# Designing a minibinder for a heavy metal-binding domain

An exposed β-strand poses a particular chemical problem. Its backbone amides and carbonyls are content in water, so a binder that covers them must supply replacement hydrogen bonds while also fitting the nonpolar and charged side chains nearby. The target here, a heavy metal-binding domain-containing protein from Pseudomonadota, presents such a strand to a 64-residue minibinder. All structures and binding outcomes below are computed predictions, not measurements.

Target sequence: MRLLTTPTLDEPHEKGEMVYACAISGANIIRDVREAIVNTVGGRMTKYEALLDKTIGYALDALAQRAADLGYDGVLDIRLSHPTITHGALEVVATGTGFRVRKPAA

Starting binder: SDKIDAMILAALRYFLAATKGDPDGTAAVYPNKDDPNILNAELEYEDEDGKIKKIKIKIPIEQN

The predicted pose of the binder on its target:
Amino acid sequence: MRLLTTPTLDEPHEKGEMVYACAISGANIIRDVREAIVNTVGGRMTKYEALLDKTIGYALDALAQRAADLGYDGVLDIRLSHPTITHGALEVVATGTGFRVRKPAA
Amino acid sequence: SDKIDAMILAALRYFLAATKGDPDGTAAVYPNKDDPNILNAELEYEDEDGKIKKIKIKIPIEQN
């Protein structure tokens, strides 16, 4: 499964439908950072960054699984967005265009 | 848009309910290929005993 931010490939391909997925993480560290209840020490920020990295990874994995379910070889034009809907949660939305690589005729 | 917004709100509603309003864990969702009114969902969380649990379920998207 190929995940790309570019709008096209250099190789022959067919673009399909838009695909999208979402991941949501919650933890006390999210609430603490957003309320500006801050230990300025790197430990709490390191945990926040790790949770963000995890949440992004889950969103991209879900996007890849959605694309695979529809029979795509990958996703082009991937965009990530971070809505802030719930104070104690990280929300990551992933969107893109599914594609299939055109294979030579057998 | 409206489809992505509906997915986010359904996922958030489920996540908060499953964590009983004290969210600690990660949920990932994407639309079901066979039913546009269903999301495939995976929830990963730490239970009361400190063990990591992963649950795969299908949740409905409520329509206006």

The binder's first strand pairs with the backbone of target C22, I24 and G26. Its first helix lies across target Y20, I24, I85 and V93, while side chains from its strands reach the helical target residues K54, Y58 and R66. Each trial mutates the template, meaning the best design so far.

## Trial 1: G25→V

The likely effect of G25→V is that predicted binding gets weaker. This first-strand position keeps its backbone hydrogen bond to target G26, but nearby binder P23 loses its bond to target A27. A β-branched residue may restrict the backbone where loop becomes strand. The template keeps glycine.

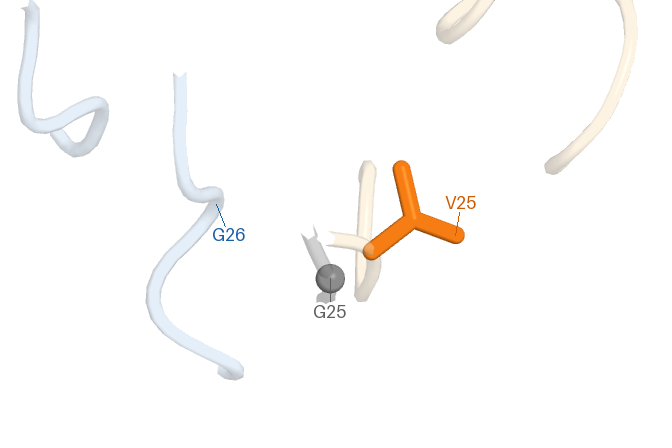
G25→V beside target G26, with the old side chain gray, the new one orange and the target blue. These views use one predicted model apiece and draw its polar contacts as dashes; the description keeps to bonds found in a majority of the models.

## Trial 2: T26→N

With T26→N on the binder, predicted affinity decreases relative to the template. Like threonine, asparagine at this strand position hydrogen-bonds to target S25 and rests against target Y58. However, binder E44 loses its salt bridge to target K54, suggesting that a mutation can preserve its own contacts while disturbing others. It is dropped.

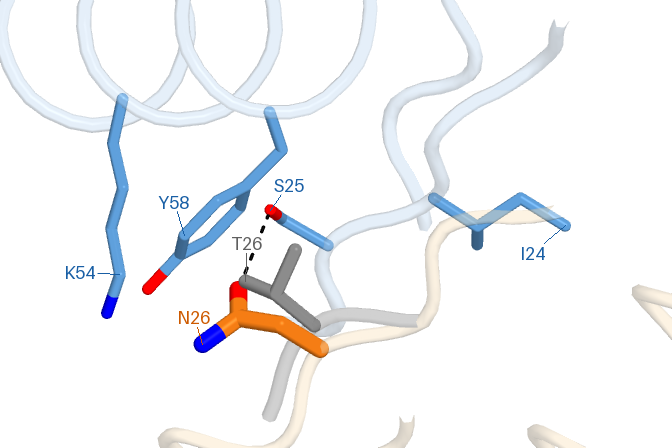
T26→N with target I24, S25, K54 and Y58.

## Trial 3: D22→N + P23→H + A27→P + A28→S

D22→N + P23→H + A27→P + A28→S is likely to be highly detrimental to binding. These loop and strand mutations yield no reliable model of the complex. In the template, binder A27 pairs with the backbone of target I24, and proline lacks the amide hydrogen used in strand pairing. That makes it a reasonable suspect, although its effect is not isolated. The template stands.

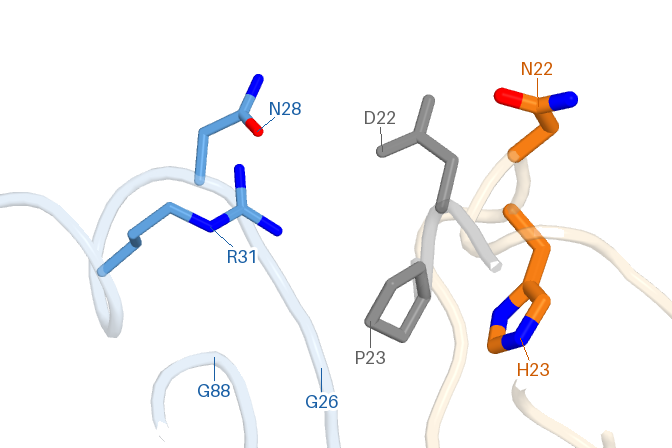
P23→H and D22→N laid onto the template's pose, near target G26, N28, R31 and G88.

## Trial 4: I4→E + M7→I + P23→H + A27→V

The I4→E + M7→I + P23→H + A27→V variant probably binds much less strongly. In the binder helix, E4 gives up the packing against target Y20, while I7 reaches Y20 but no longer target A21 or C22. Binder H23 loses the loop's hold on target G26 and A27. Binder V27 still pairs with target I24, but F15 of the helix leaves that residue. These scattered losses may add up, and the set is discarded.

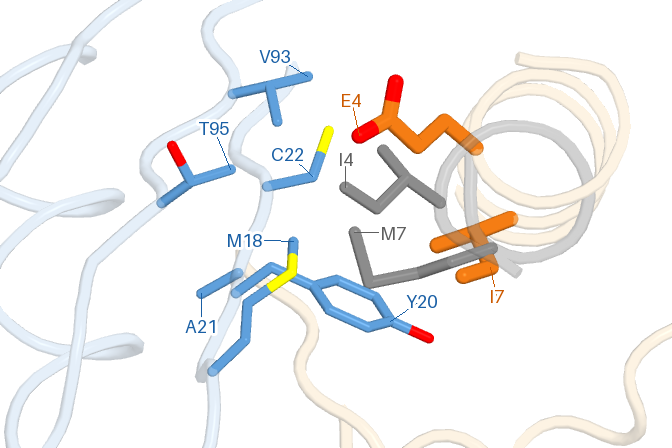
I4→E and M7→I with target Y20, A21, C22, V93 and T95.

## Trial 5: I4→W

What is modeled here is I4→W, and it appears to impair binding severely. Isoleucine touches target Y20, whereas tryptophan also covers target M18, V93 and T95, and binder D5 and I8 gain contacts too. Farther away, binder F15 loses target I24 and S25, and binder E44 loses its salt bridge. The large ring may shift the binder, buying local contact at the expense of overall fit. Isoleucine stays.

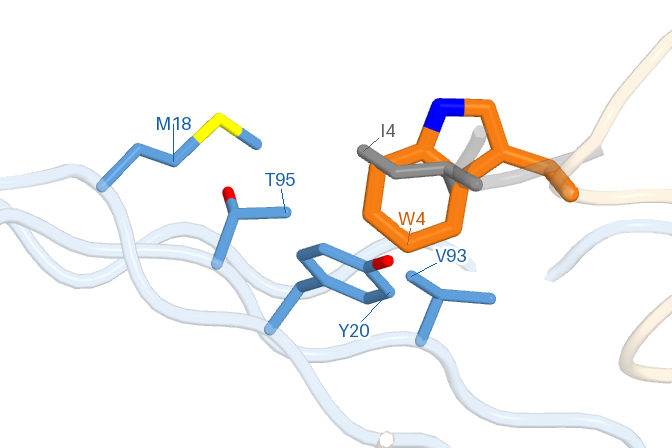
I4→W among target M18, Y20, V93 and T95.

## Trial 6: E44→D

With E44→D, the binder may well bind the target less avidly. This second-strand residue still packs against and hydrogen-bonds to target Y58, but the salt bridge to target K54 disappears, presumably because aspartate is a methylene shorter. New links from binder D22 to target R31 and binder Y30 to target D69 apparently do not make up for a carboxylate left without its partner. Glutamate is retained.

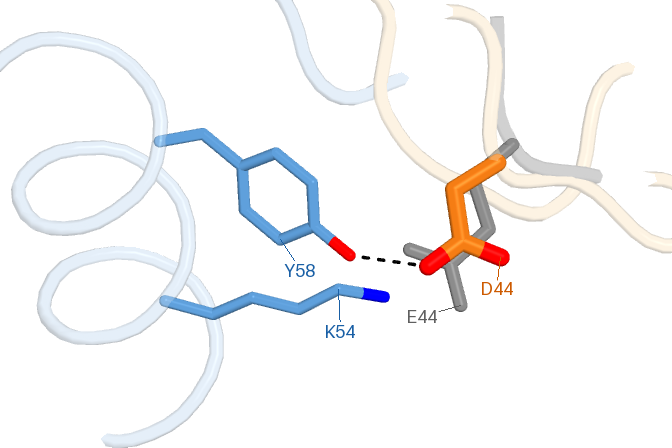
E44→D with target K54 and Y58.

## Trial 7: P23→T + G25→Y + A28→F + Y30→E

The predicted effect of P23→T + G25→Y + A28→F + Y30→E is that binding gets much weaker. Binder Y25 adds packing along the target strand, but T23 only grazes target G26. Binder F28 exchanges target Y58 for A62, and binder E30 trades tyrosine's broad packing for a salt bridge to target R66. Binder M7, I8 and F15 each lose contact as well, so the damage may extend to the seating of the helix. None of these mutations is kept.

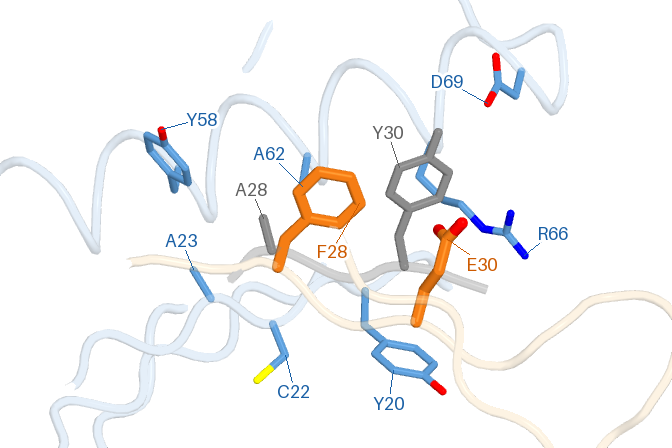
Y30→E and A28→F with target Y58, A62, R66 and D69.

## Trial 8: A11→Y

Placing A11→Y on the binder lowers predicted affinity sharply. Alanine in this helical position only brushes target I24, and the tyrosine variant cannot be placed on the target with confidence. A light contact need not imply spare room, and alanine may occupy a gap too narrow for a ring. The template is unchanged.

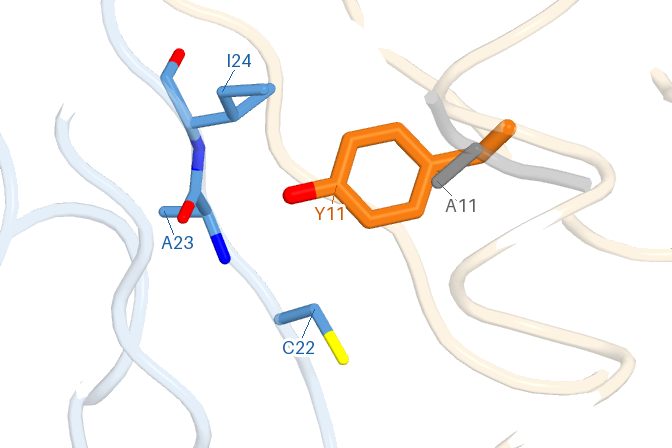
A11→Y near target C22, A23 and I24.

## Trial 9: K33→Y

K33→Y is likely to be strongly detrimental relative to the template. The loop residue keeps its contact with target D69 and adds target L70, yet binder F15 separates from target I24 and S25. Removing a positive charge near D69 may contribute, but the local contacts do not explain so large an effect. Lysine stays.

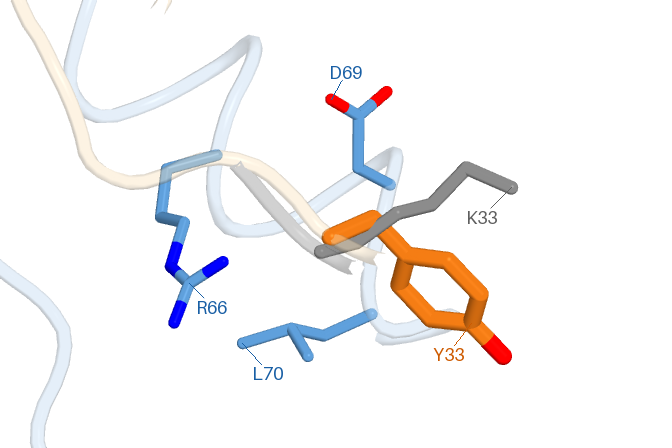
K33→Y with target R66, D69 and L70.

## Trial 10: K3→M + M7→L + T26→M + N32→E

The K3→M + M7→L + T26→M + N32→E variant probably binds far less strongly. No dependable bound arrangement emerges. In the template, binder K3 and N32 are peripheral, whereas M7 covers target Y20, A21 and C22, and binder T26 hydrogen-bonds to target S25. Reshaping position 7 or removing the hydroxyl at 26 could be costly, but the causes cannot be separated. The set is rejected.

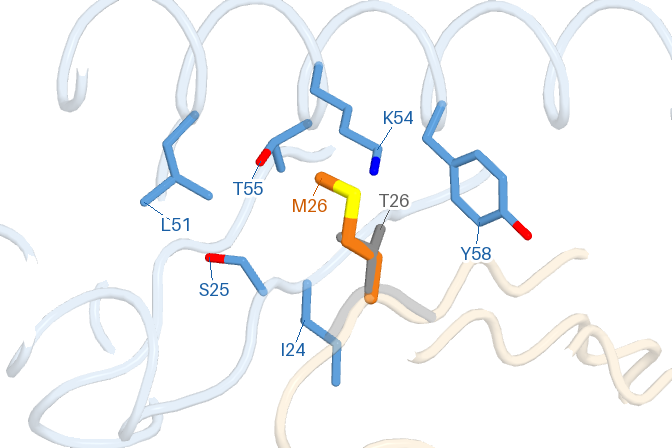
T26→M with target I24, S25, K54 and Y58.

## Trial 11: V29→A

Modeling V29→A suggests that it enhances binding. Alanine keeps the strand's backbone hydrogen bond to target C22 but gives up packing against it. Meanwhile binder I8, L9 and L16 gain contact with target I24, I85 and T86, respectively. A smaller strand side chain may let the helix settle more closely onto the target. This variant becomes the template.

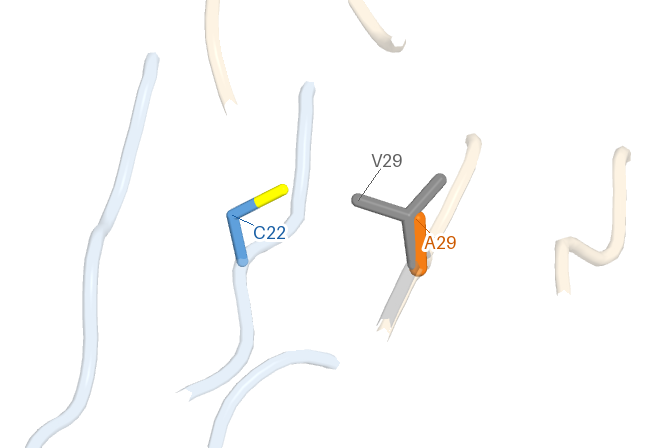
V29→A beside target C22.

## Trial 12: L9→K + L12→I + G25→V + T26→S

With L9→K + L12→I + G25→V + T26→S, the binder may well hold the target less avidly. Binder V25 and S26 preserve their hydrogen bonds, but in the helix K9 lets go of target I85, and positions 12 and 16 lose target T86. Reduced helix packing is a plausible cause, though G25→V was already unfavorable alone. The template carries forward only V29→A.

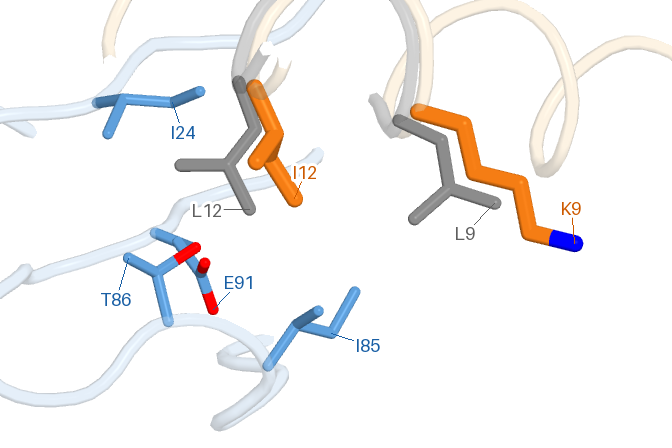
L12→I and L9→K with target I24, I85, T86 and E91.

## Trial 13: I8→L

The likely effect of I8→L is that predicted binding gets neither stronger nor weaker. Leucine retains this helix position's contacts with target C22, I24, I85 and V93 and adds target P83. Binder A28 gains target A23, while binder L9 and L16 lose their packing. Gains and losses seem to cancel, and the mutation is not adopted here.

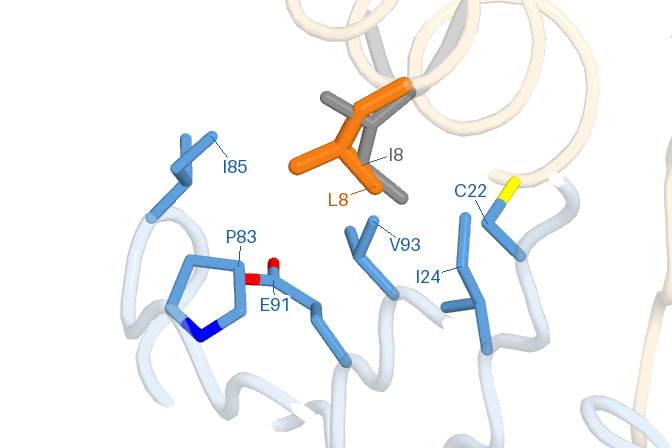
I8→L among target C22, I24, P83, I85, E91 and V93.

## Trial 14: G25→V

With G25→V on the template that now carries A29, predicted affinity falls steeply. The backbone bond to target G26 again survives. Binder L16 loses target T86, while binder I4 and A28 gain target V93 and A23, respectively. These modest shifts do not explain the size of the penalty, but its direction agrees with trial 1. Glycine remains.

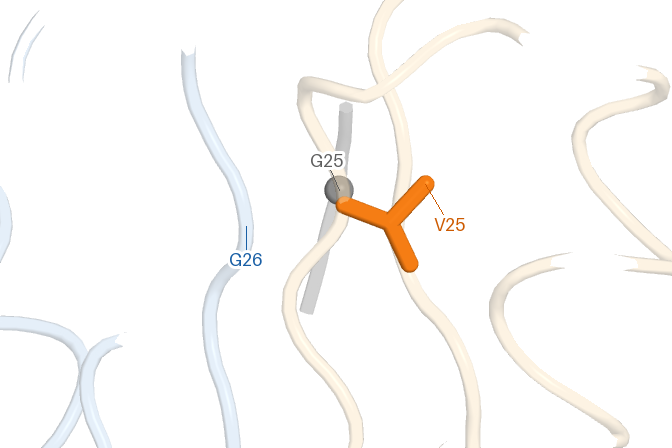
G25→V with target G26.

## Trial 15: I4→V + I8→L + A27→L + Y30→R

I4→V + I8→L + A27→L + Y30→R is likely to be beneficial for binding. Binder V4 still touches target Y20, and L27 preserves the strand pairing with target I24. Binder L8 extends to target P83 and E91, although binder L9 loses target I85. Binder R30 gives up tyrosine's contacts with target A21 and A62 but still lies along target Q65 and R66, now hydrogen-bonding to Q65 and forming a salt bridge with target D69.

Arginine's long stem and charged tip seem well suited to this polar helix surface. Since I8→L alone was neutral, the gain probably involves the other mutations, but none can be credited individually. All four enter the template.

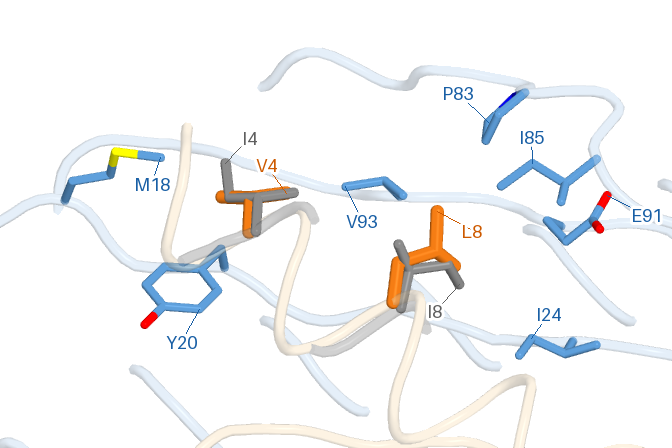
I8→L and I4→V with target Y20, I24, P83, I85, E91 and V93.

## Trial 16: V4→Y + D24→N + G25→W + E44→I

The V4→Y + D24→N + G25→W + E44→I variant probably binds about as strongly as the template. Binder Y4 adds target V93 and T95, N24 in the binder loop makes no lasting contact, and binder W25 keeps the backbone bond to target G26. Binder I44 rests against target Y58 without glutamate's polar bonds, and binder P23 loses its bond to target A27. Gains may offset losses, so neither G25 nor E44 appears indispensable in this combination. The template is retained.

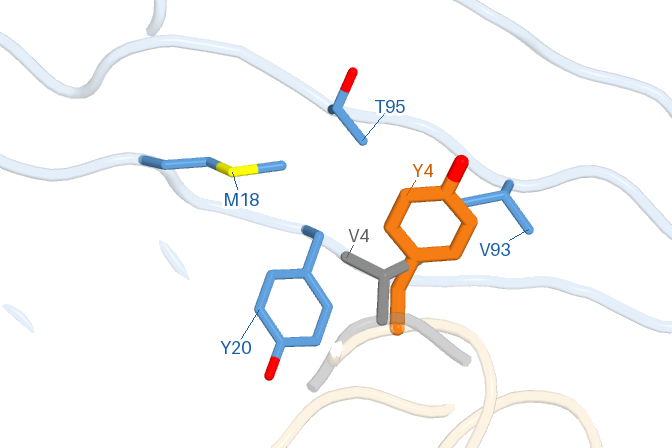
V4→Y with target M18, Y20, V93 and T95.

## What the target wants from a binder

The best design comes from trial 15 and carries I4→V + I8→L + A27→L + V29→A + Y30→R. It is predicted to bind far better than the starting binder, with a confidently modeled interface.

Final binder: SDKVDAMLLAALRYFLAATKGDPDGTLAARPNKDDPNILNAELEYEDEDGKIKKIKIKIPIEQN

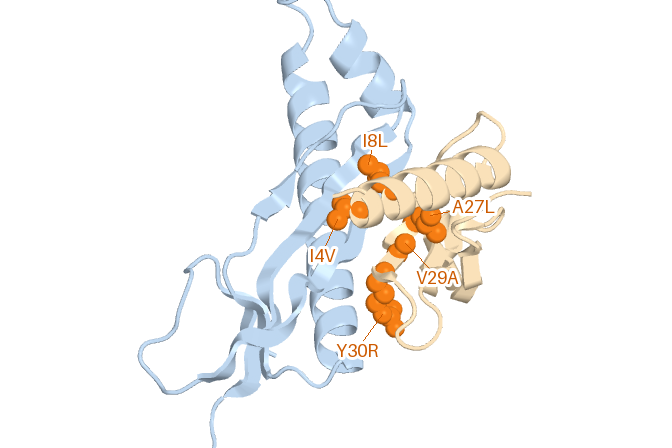
The final complex, with the target pale blue, the binder pale orange and side chains that differ from the start as orange spheres.

The predictions favor a binder strand whose positions 25, 27 and 29 pair with the backbone of target G26, I24 and C22. Glycine suits 25, leucine is accommodated at 27, and alanine is preferred to valine at 29. On the binder helix, they favor nonpolar side chains at 4, 7, 8, 12, 15 and 16, with a small residue at 11. Contact between binder F15 and target I24 seems worth protecting, since its loss repeatedly accompanies large predicted declines.

Toward the target's helical surface, the favored binder has T26 against target S25 and Y58, R30 and K33 near target D69, and E44 within reach of target K54. The predictions argue against tryptophan at binder position 4, tyrosine at 11 or 33, valine at 25, asparagine at 26 and aspartate at 44, and more tentatively against proline in the pairing strand. Overall, they favor side chains that let helix and strand fit together over bulk that adds contact in only one place.